Student: The target is a gamma-glutamyl-gamma-aminobutyrate hydrolase family protein from a Nitrospirota bacterium.

Target sequence: MIPFIGITSDYSENSFALKDSYITALHVIGFDVCILPVIPGVSSMPEKLDGVVISGGDDIHPSYYGEEPFSGLKLIDNRRTDFEIAVFMECLKMNKPVLGICNGMQLMNVALGGSLYQDIAGQIPVAINHGNGYHNINISDSSLLEGGAYPVNTSHHQAVKQTGGGVHIIARSSDGVIEAFSVENQHFSLGVQWHPERDLDNTLNRQVLLRFKEACIAGK

Starting minibinder: MRMSPEERRELEALVERAERRPDPGRSLPPVASRHYLAILMGDDPDPELRRLRQLAREVAEAFVEGEIDFIEFLRAMAAIRAEIERLRR

Predicted starting complex, target first:
Amino acid sequence: MIPFIGITSDYSENSFALKDSYITALHVIGFDVCILPVIPGVSSMPEKLDGVVISGGDDIHPSYYGEEPFSGLKLIDNRRTDFEIAVFMECLKMNKPVLGICNGMQLMNVALGGSLYQDIAGQIPVAINHGNGYHNINISDSSLLEGGAYPVNTSHHQAVKQTGGGVHIIARSSDGVIEAFSVENQHFSLGVQWHPERDLDNTLNRQVLLRFKEACIAGK
Amino acid sequence: MRMSPEERRELEALVERAERRPDPGRSLPPVASRHYLAILMGDDPDPELRRLRQLAREVAEAFVEGEIDFIEFLRAMAAIRAEIERLRR
Repeated sequence: MIPFIGITSDYSENSFALKDSYITALHVIGFDVCILPVIPGVSSMPEKLDGVVISGGDDIHPSYYGEEPFSGLKLIDNRRTDFEIAVFMECLKMNKPVLGICNGMQLMNVALGGSLYQDIAGQIPVAINHGNGYHNINISDSSLLEGGAYPVNTSHHQAVKQTGGGVHIIARSSDGVIEAFSVENQHFSLGVQWHPERDLDNTLNRQVLLRFKEACIAGK
Repeated sequence: MRMSPEERRELEALVERAERRPDPGRSLPPVASRHYLAILMGDDPDPELRRLRQLAREVAEAFVEGEIDFIEFLRAMAAIRAEIERLRR
């Protein structure tokens, strides 16, 4: 069985865009994928999908978590943020499987009332490198991912600060930065701070995508 | 000054009404309710903190009545929470 899922896209300069690694990885794992354009408002669209991926991107405007922006942020168009929040909240109401990747995890946290570190390097003095390369994370026992220590890629400068309502932390890096969480009382609602779509030779990355696929099939 | 049991029940009912809004994009999923109830339910001796929690109640009431959508609600509540946290330092 091949689940039919939606994935959110970037919006800038009157165009929609999505890095091809998302589509390649999801296709290889075995999804039929529809790219969701940014539109004003939300409908019952998630009802027609077996699951949703919230893709990575640039920075959410800090006003969504009650802060003034630091200098140097590369801000997402608020229309994208509004659309992604609306889609995510509808998925939660319908108990529709959701996977948030990198900025998508941060979006899920903010939508639930949480906040972000706007700049890891400036705000967490003991932080390890999160901007490039690989680092280890520790996954605690959970129903969604097998516990243990894993190397993952890293490509972000922001991080979850205060968790939102219903957020259950399931992974951290050695500096305490939250690397994954689930949302309580959901069949499957998982945020990961790294990019599983970029390296399917990594067994944790395959596990993330396969567990999401299983959830999409089971919810049919 | 402590919140009375009756006032507590009223705030809990307000959040439940927000959860039961029928329109797409205008309802609060139950998983988020604890966060917003915590903003509404604080016991604060400082009059300015009490004023901010009363503003949060007004925002929640506007959301329940359909005067604002969820995005407007989320951003307003985030600003109020941030100000409460700043004053508590």

All structures and binding outcomes here are computed predictions, not measurements.

The binder's Val31, in helix 2, rests against target Val183 and Glu184, and its Ala82, in helix 4, touches target Gly66. Does Val31→Gln with Ala82→Val weaken or strengthen the association?

Tutor: It is predicted to strengthen it, so this variant becomes the running best. Gln31 hydrogen-bonds to the target's Glu184 backbone and touches Gly166 and Val183, while Val82 still meets target Gly66. The new bond may help, but neither mutation is tested alone.

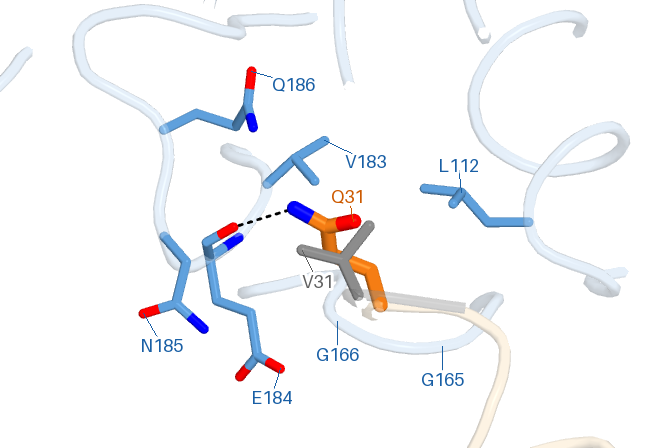
Val31→Gln near target Gly166, Val183 and Glu184, with the old side chain gray, the new orange and target residues blue. Only one of the repeated predictions is pictured each time, with dashes for its possible hydrogen bonds; the description keeps to bonds found in a majority of the models.

Student: Gln31 now holds that backbone, and Arg81 in binder helix 4 hydrogen-bonds to target Gln162. How do Gln31→Leu and Arg81→Leu affect affinity?

Tutor: Predicted affinity decreases sharply. Neither leucine keeps a steady contact, the binder shifts, and bonds to target Ser63 and Glu90 also disappear. Leucine side chains cannot hydrogen-bond, which probably matters here.

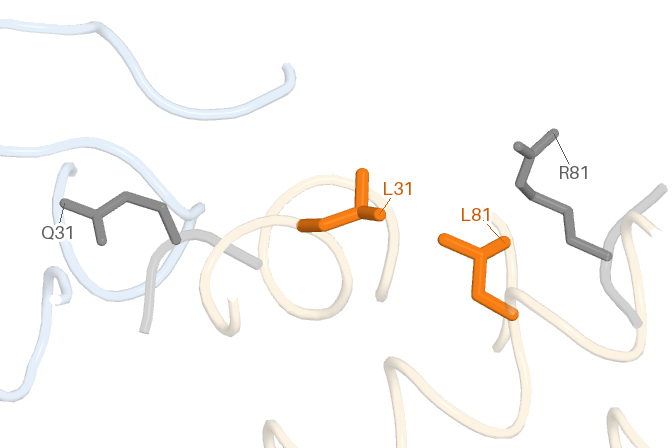
Gln31→Leu and Arg81→Leu, with the old binder overlaid on the new pose.

Student: In helix 4, Arg75 hydrogen-bonds to target Ser63 and touches Tyr64, while Val82 meets target Gly66. Would Arg75→Pro with Val82→Phe give me a better binder?

Tutor: No, a far worse one is predicted, with no reliable placement on the target. Proline may disrupt the helix, or phenylalanine may be too bulky.

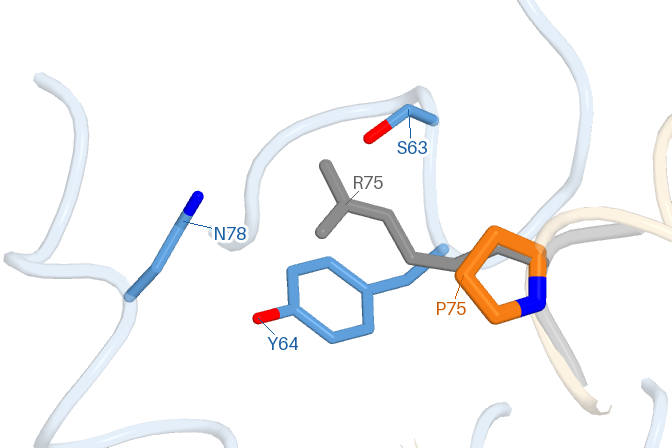
Arg75→Pro overlaid on the earlier pose, near target Ser63 and Tyr64.

Student: The binder's loop residue Ser27 grazes target Met89 and Lys93, and its Phe70, in helix 4, lies against target Ile85 and Met89. Is it worse than the running best after Ser27→Tyr and Phe70→Trp?

Tutor: Yes, it is expected to bind far worse. Tyr27 reaches target Lys93, but Trp70 keeps only target Met89, and a bond to target Glu90 is lost. The larger ring may fit this hydrophobic patch poorly.

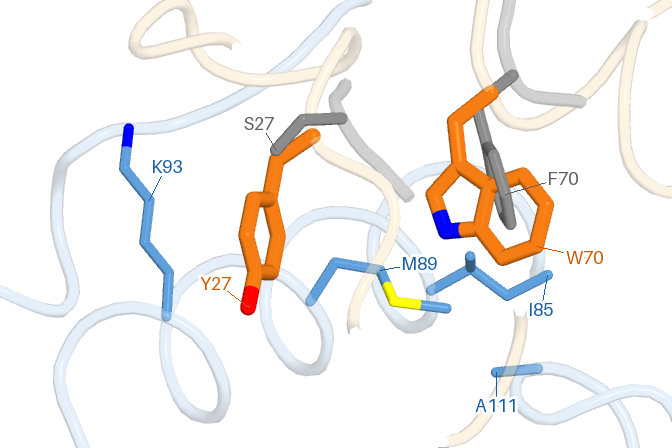
Ser27→Tyr and Phe70→Trp beside target Ile85, Met89 and Lys93.

Student: Arg34 in binder helix 2 forms a salt bridge with target Glu184, and Ala78 in helix 4 touches target Tyr65. Does Arg34→Glu with Ala78→Arg weaken or strengthen the association?

Tutor: It greatly weakens the modelled association, leaving no trustworthy pose. Glu34 could repel the target's Glu184, and Arg78 could crowd the interface.

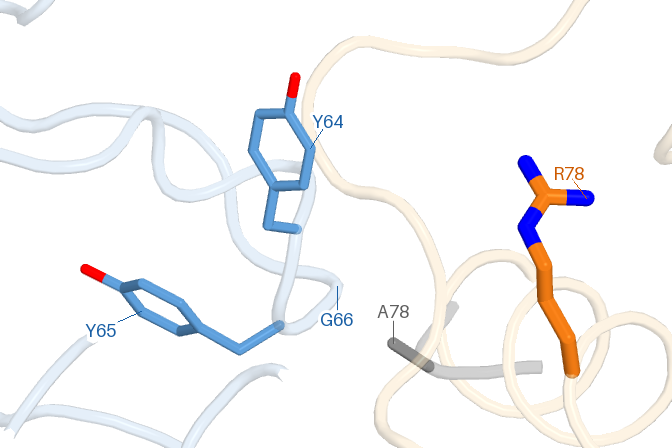
Ala78→Arg overlaid on the earlier pose, near target Tyr64, Tyr65 and Gly66.

Student: Starting again with that salt bridge, and with helix 4's Leu74 against target Ala111, how do Arg34→His and Leu74→Ala affect affinity?

Tutor: Computed affinity falls steeply. The binder sits differently, with His34 touching target Gly113 and Ala74 making no lasting contact. Losing the bridge, the hydrophobic packing or both is the likely cause.

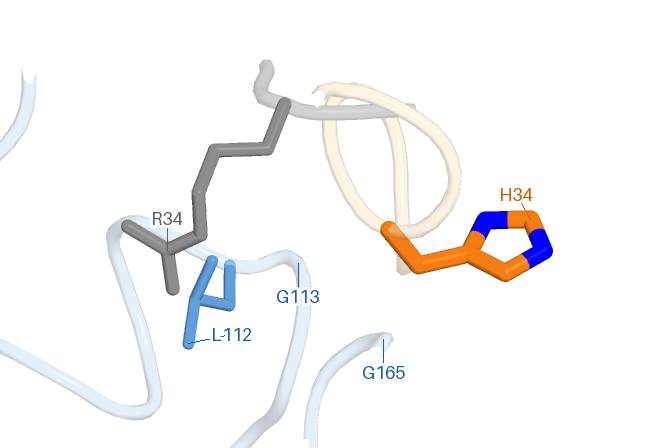
Arg34→His near target Leu112 and Gly113, with the old binder overlaid on the new pose.

Student: Ala78 touches target Tyr65, and Glu85, also in binder helix 4, hydrogen-bonds to target Gln162. Would Ala78→Gln with Glu85→Gln give me a better binder?

Tutor: No, an equivalent one is predicted, so the running best stays. Gln85 keeps the bond, while Gln78 adds packing and hydrogen bonds to the target's Gly113 and Gly114 backbone. These extra contacts bring no evident gain.

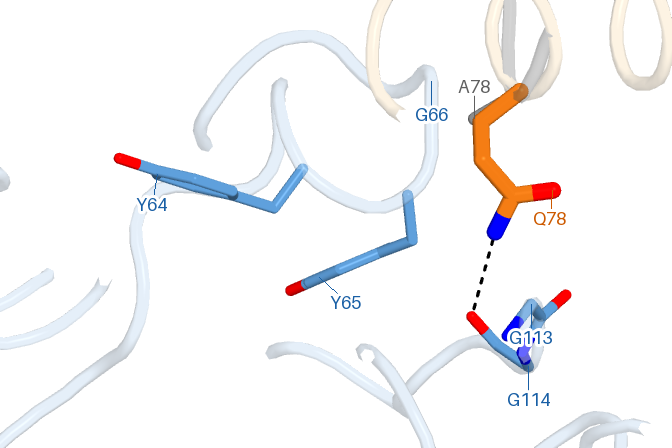
Ala78→Gln among target Tyr64, Tyr65, Gly113 and Gly114.

Student: The backbone of Gly25, in the binder's loop, bonds to target Glu90, and Gln31 bonds to the target's Glu184 backbone. Is the binder worse after Gly25→Glu and Gln31→Leu?

Tutor: Yes, predicted binding is much worse. Glu25 bonds to the target's Val42 backbone instead, and Leu31 touches target Gly166 and Glu184 without a hydrogen bond. Both Leu31 variants suggest the amide matters, though each carries another mutation.

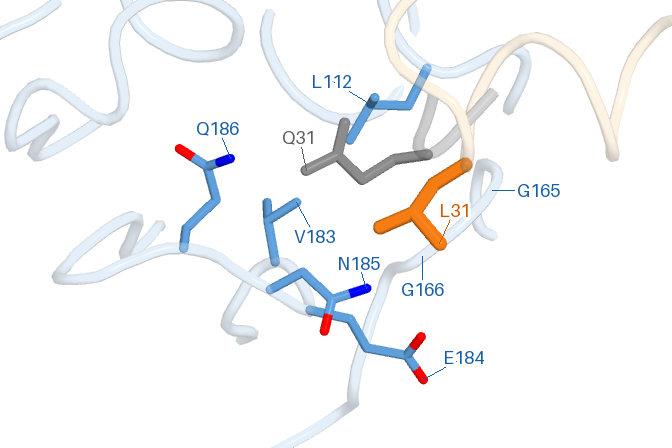
Gln31→Leu near target Gly166, Val183 and Glu184.

Student: The binder's loop residue Arg26 has no stable partner, whereas Gln31 lies against target Gly166 and Val183 and bonds to Glu184. Does Arg26→Lys with Gln31→His weaken or strengthen the association?

Tutor: It is predicted to weaken it greatly. No dependable pose emerges to explain why, though histidine's rigid ring may not reproduce glutamine's bonding geometry.

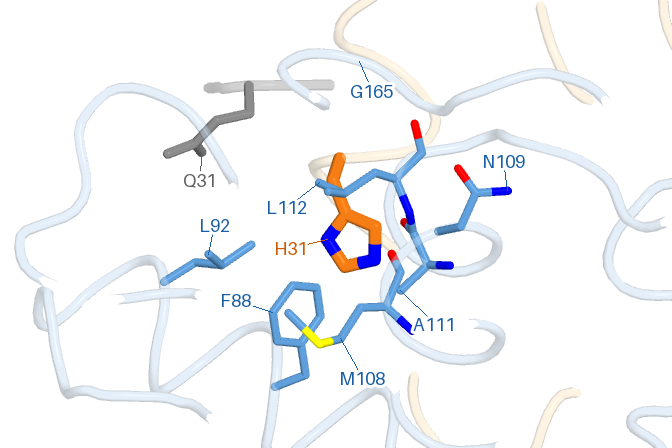
Gln31→His overlaid on the earlier pose, near target Leu92, Leu112 and Gly165.

Student: Gln31 has those same partners, and Ile71 in binder helix 4 sits against target Asp82 and Ile85. What do Gln31→Pro and Ile71→Trp do to affinity?

Tutor: Expected affinity decreases greatly, and the binder's placement becomes uncertain. Proline removes the side-chain amide and constrains the backbone, while tryptophan may overfill isoleucine's space.

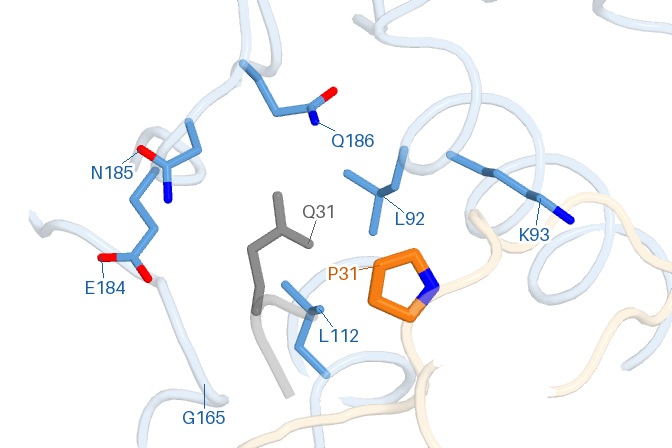
Gln31→Pro overlaid on the earlier pose, near target Leu112, Gly165 and Glu184.

Student: With Arg34 bridging to target Glu184 and Ala78 against target Tyr65, would Arg34→Tyr and Ala78→Pro give me a better binder?

Tutor: No, the prediction is a much worse binder, without a convincing pose. Tyrosine lacks the bridge's positive charge, and proline probably distorts helix 4.

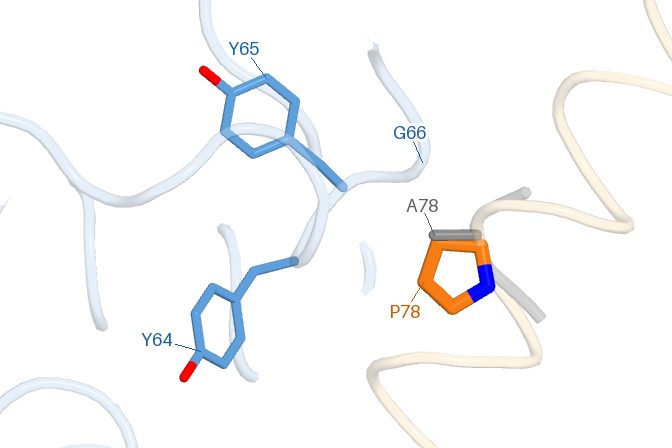
Ala78→Pro beside target Tyr64, Tyr65 and Gly66.

Student: In binder helix 2, Ala32 touches target Leu112 and His35 hydrogen-bonds to the target's Gly113 backbone. Is the binder worse after Ala32→Glu and His35→Phe?

Tutor: Yes, it is predicted to bind worse. Glu32 touches target Met89 and Leu112, and Phe35 meets target Gly113 and Gly165 without the hydrogen bond. That loss, or a charge beside hydrophobic residues, may outweigh the added packing.

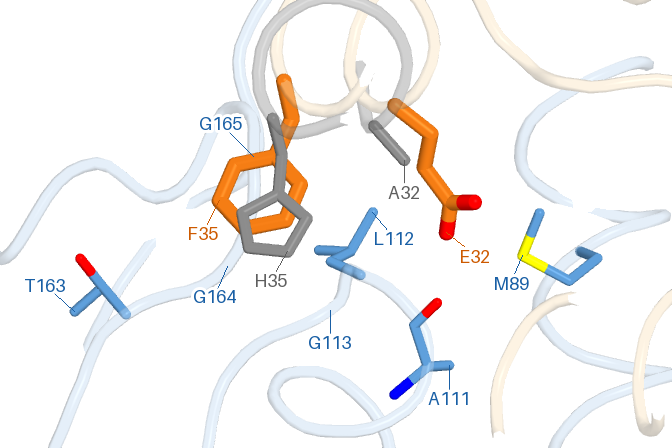
Ala32→Glu and His35→Phe near target Met89, Leu112, Gly113 and Gly165.

Student: Neither the binder's Arg26 nor its Ala60, in helix 3, steadily touches the target. Does Arg26→Leu with Ala60→Phe weaken or strengthen the association?

Tutor: It strengthens the predicted association, and both mutations join the running best. Leu26 settles against target Ala86 and Met89, although Gly25 loses its bond to target Glu90. Phe60 makes no lasting contact, so the new hydrophobic packing is a plausible explanation, but an indirect contribution from Phe60 remains possible.

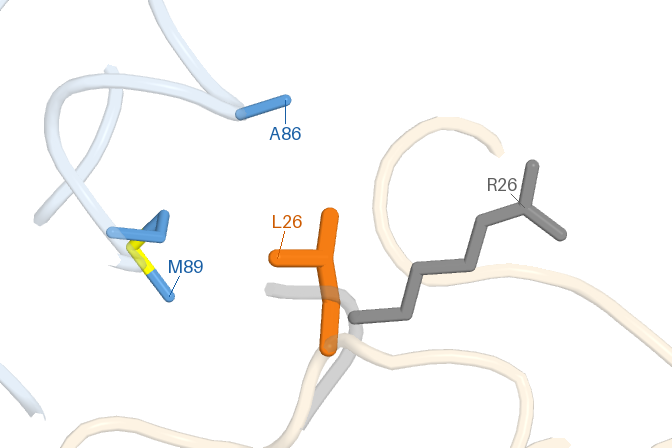
Arg26→Leu beside target Ala86 and Met89.

Student: His35 bonds to the target's Gly113 backbone, and Leu74 touches target Ala111. How do His35→Ile and Leu74→Phe affect affinity?

Tutor: Predicted affinity drops sharply. Ile35 touches target Gly113, Gly164 and Gly165, and Phe74 adds target Tyr64 and Ile85. However, His35's bond disappears, as do those from Gln31 to target Gly166 and Arg81 to target Gln162. Broader packing apparently fails to compensate.

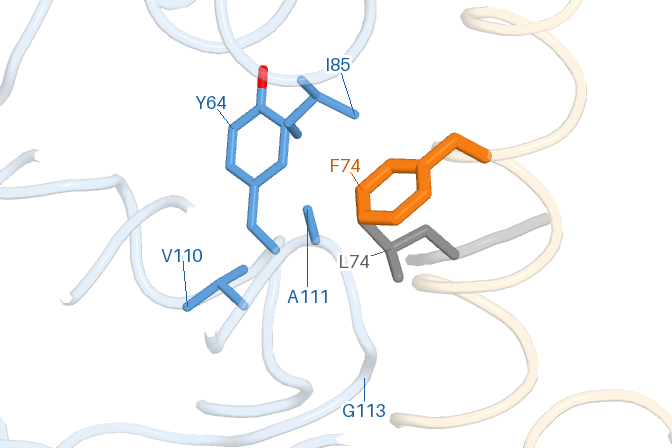
Leu74→Phe among target Tyr64, Ile85 and Ala111.

Student: Arg34 pairs with target Glu184, while Arg81 bonds to the target's Gln162 and Tyr65 backbone. Is the binder worse than the running best after Arg34→Leu and Arg81→Val?

Tutor: Yes, modelled binding is far worse. Neither replacement holds a steady contact, and the binder shifts. Both probably lack the reach and polarity these sites need.

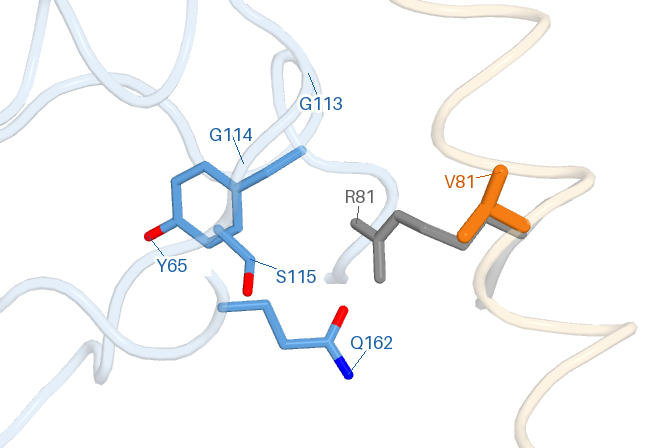
Arg81→Val near target Tyr65, Gly113 and Gln162.

Student: Which design is best overall?

Tutor: The one carrying Arg26→Leu, Val31→Gln, Ala60→Phe and Ala82→Val, which is predicted to bind far better than the start, with a confidently modelled interface.

Final sequence: MRMSPEERRELEALVERAERRPDPGLSLPPQASRHYLAILMGDDPDPELRRLRQLAREVFEAFVEGEIDFIEFLRAMAAIRVEIERLRR

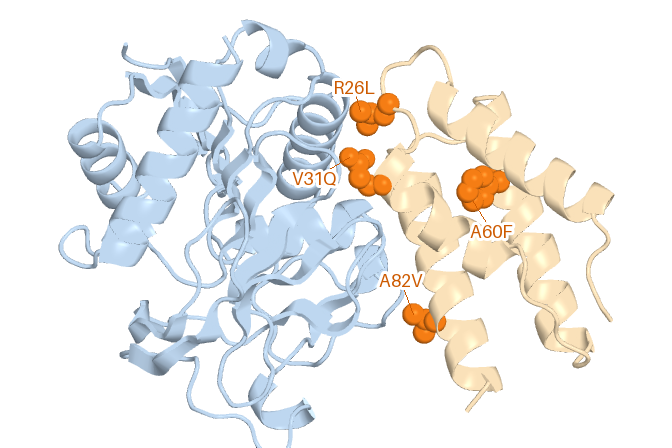
The final complex, with the target pale blue, the binder pale orange and the mutated side chains as orange spheres.

Student: What does this target want from a binder?

Tutor: The predictions favor hydrophobic packing combined with well-placed polar groups. The binder's Leu26, Pro29, Phe70, Ile71 and Leu74 cover the target's Ile85, Ala86, Met89, Ala111 and Leu112. Compact Ala78 and Val82 sit against target Tyr65 and Gly66, though glutamine appears tolerated at binder position 78.

In helix 2, they favor Gln31 for the target's Glu184 backbone, positive Arg34 for that residue's side chain, and His35 for the target's Gly113 backbone. In helix 4, Arg75 bonds to target Ser63, while Arg81 and either glutamate or glutamine at position 85 reach target Gln162.

Because the mutations come in pairs, these individual preferences are inferences. Still, the predictions argue against trading those polar residues for hydrophobic ones, putting proline in the contacting helices, or enlarging the side chains at binder positions 70, 71 and 74.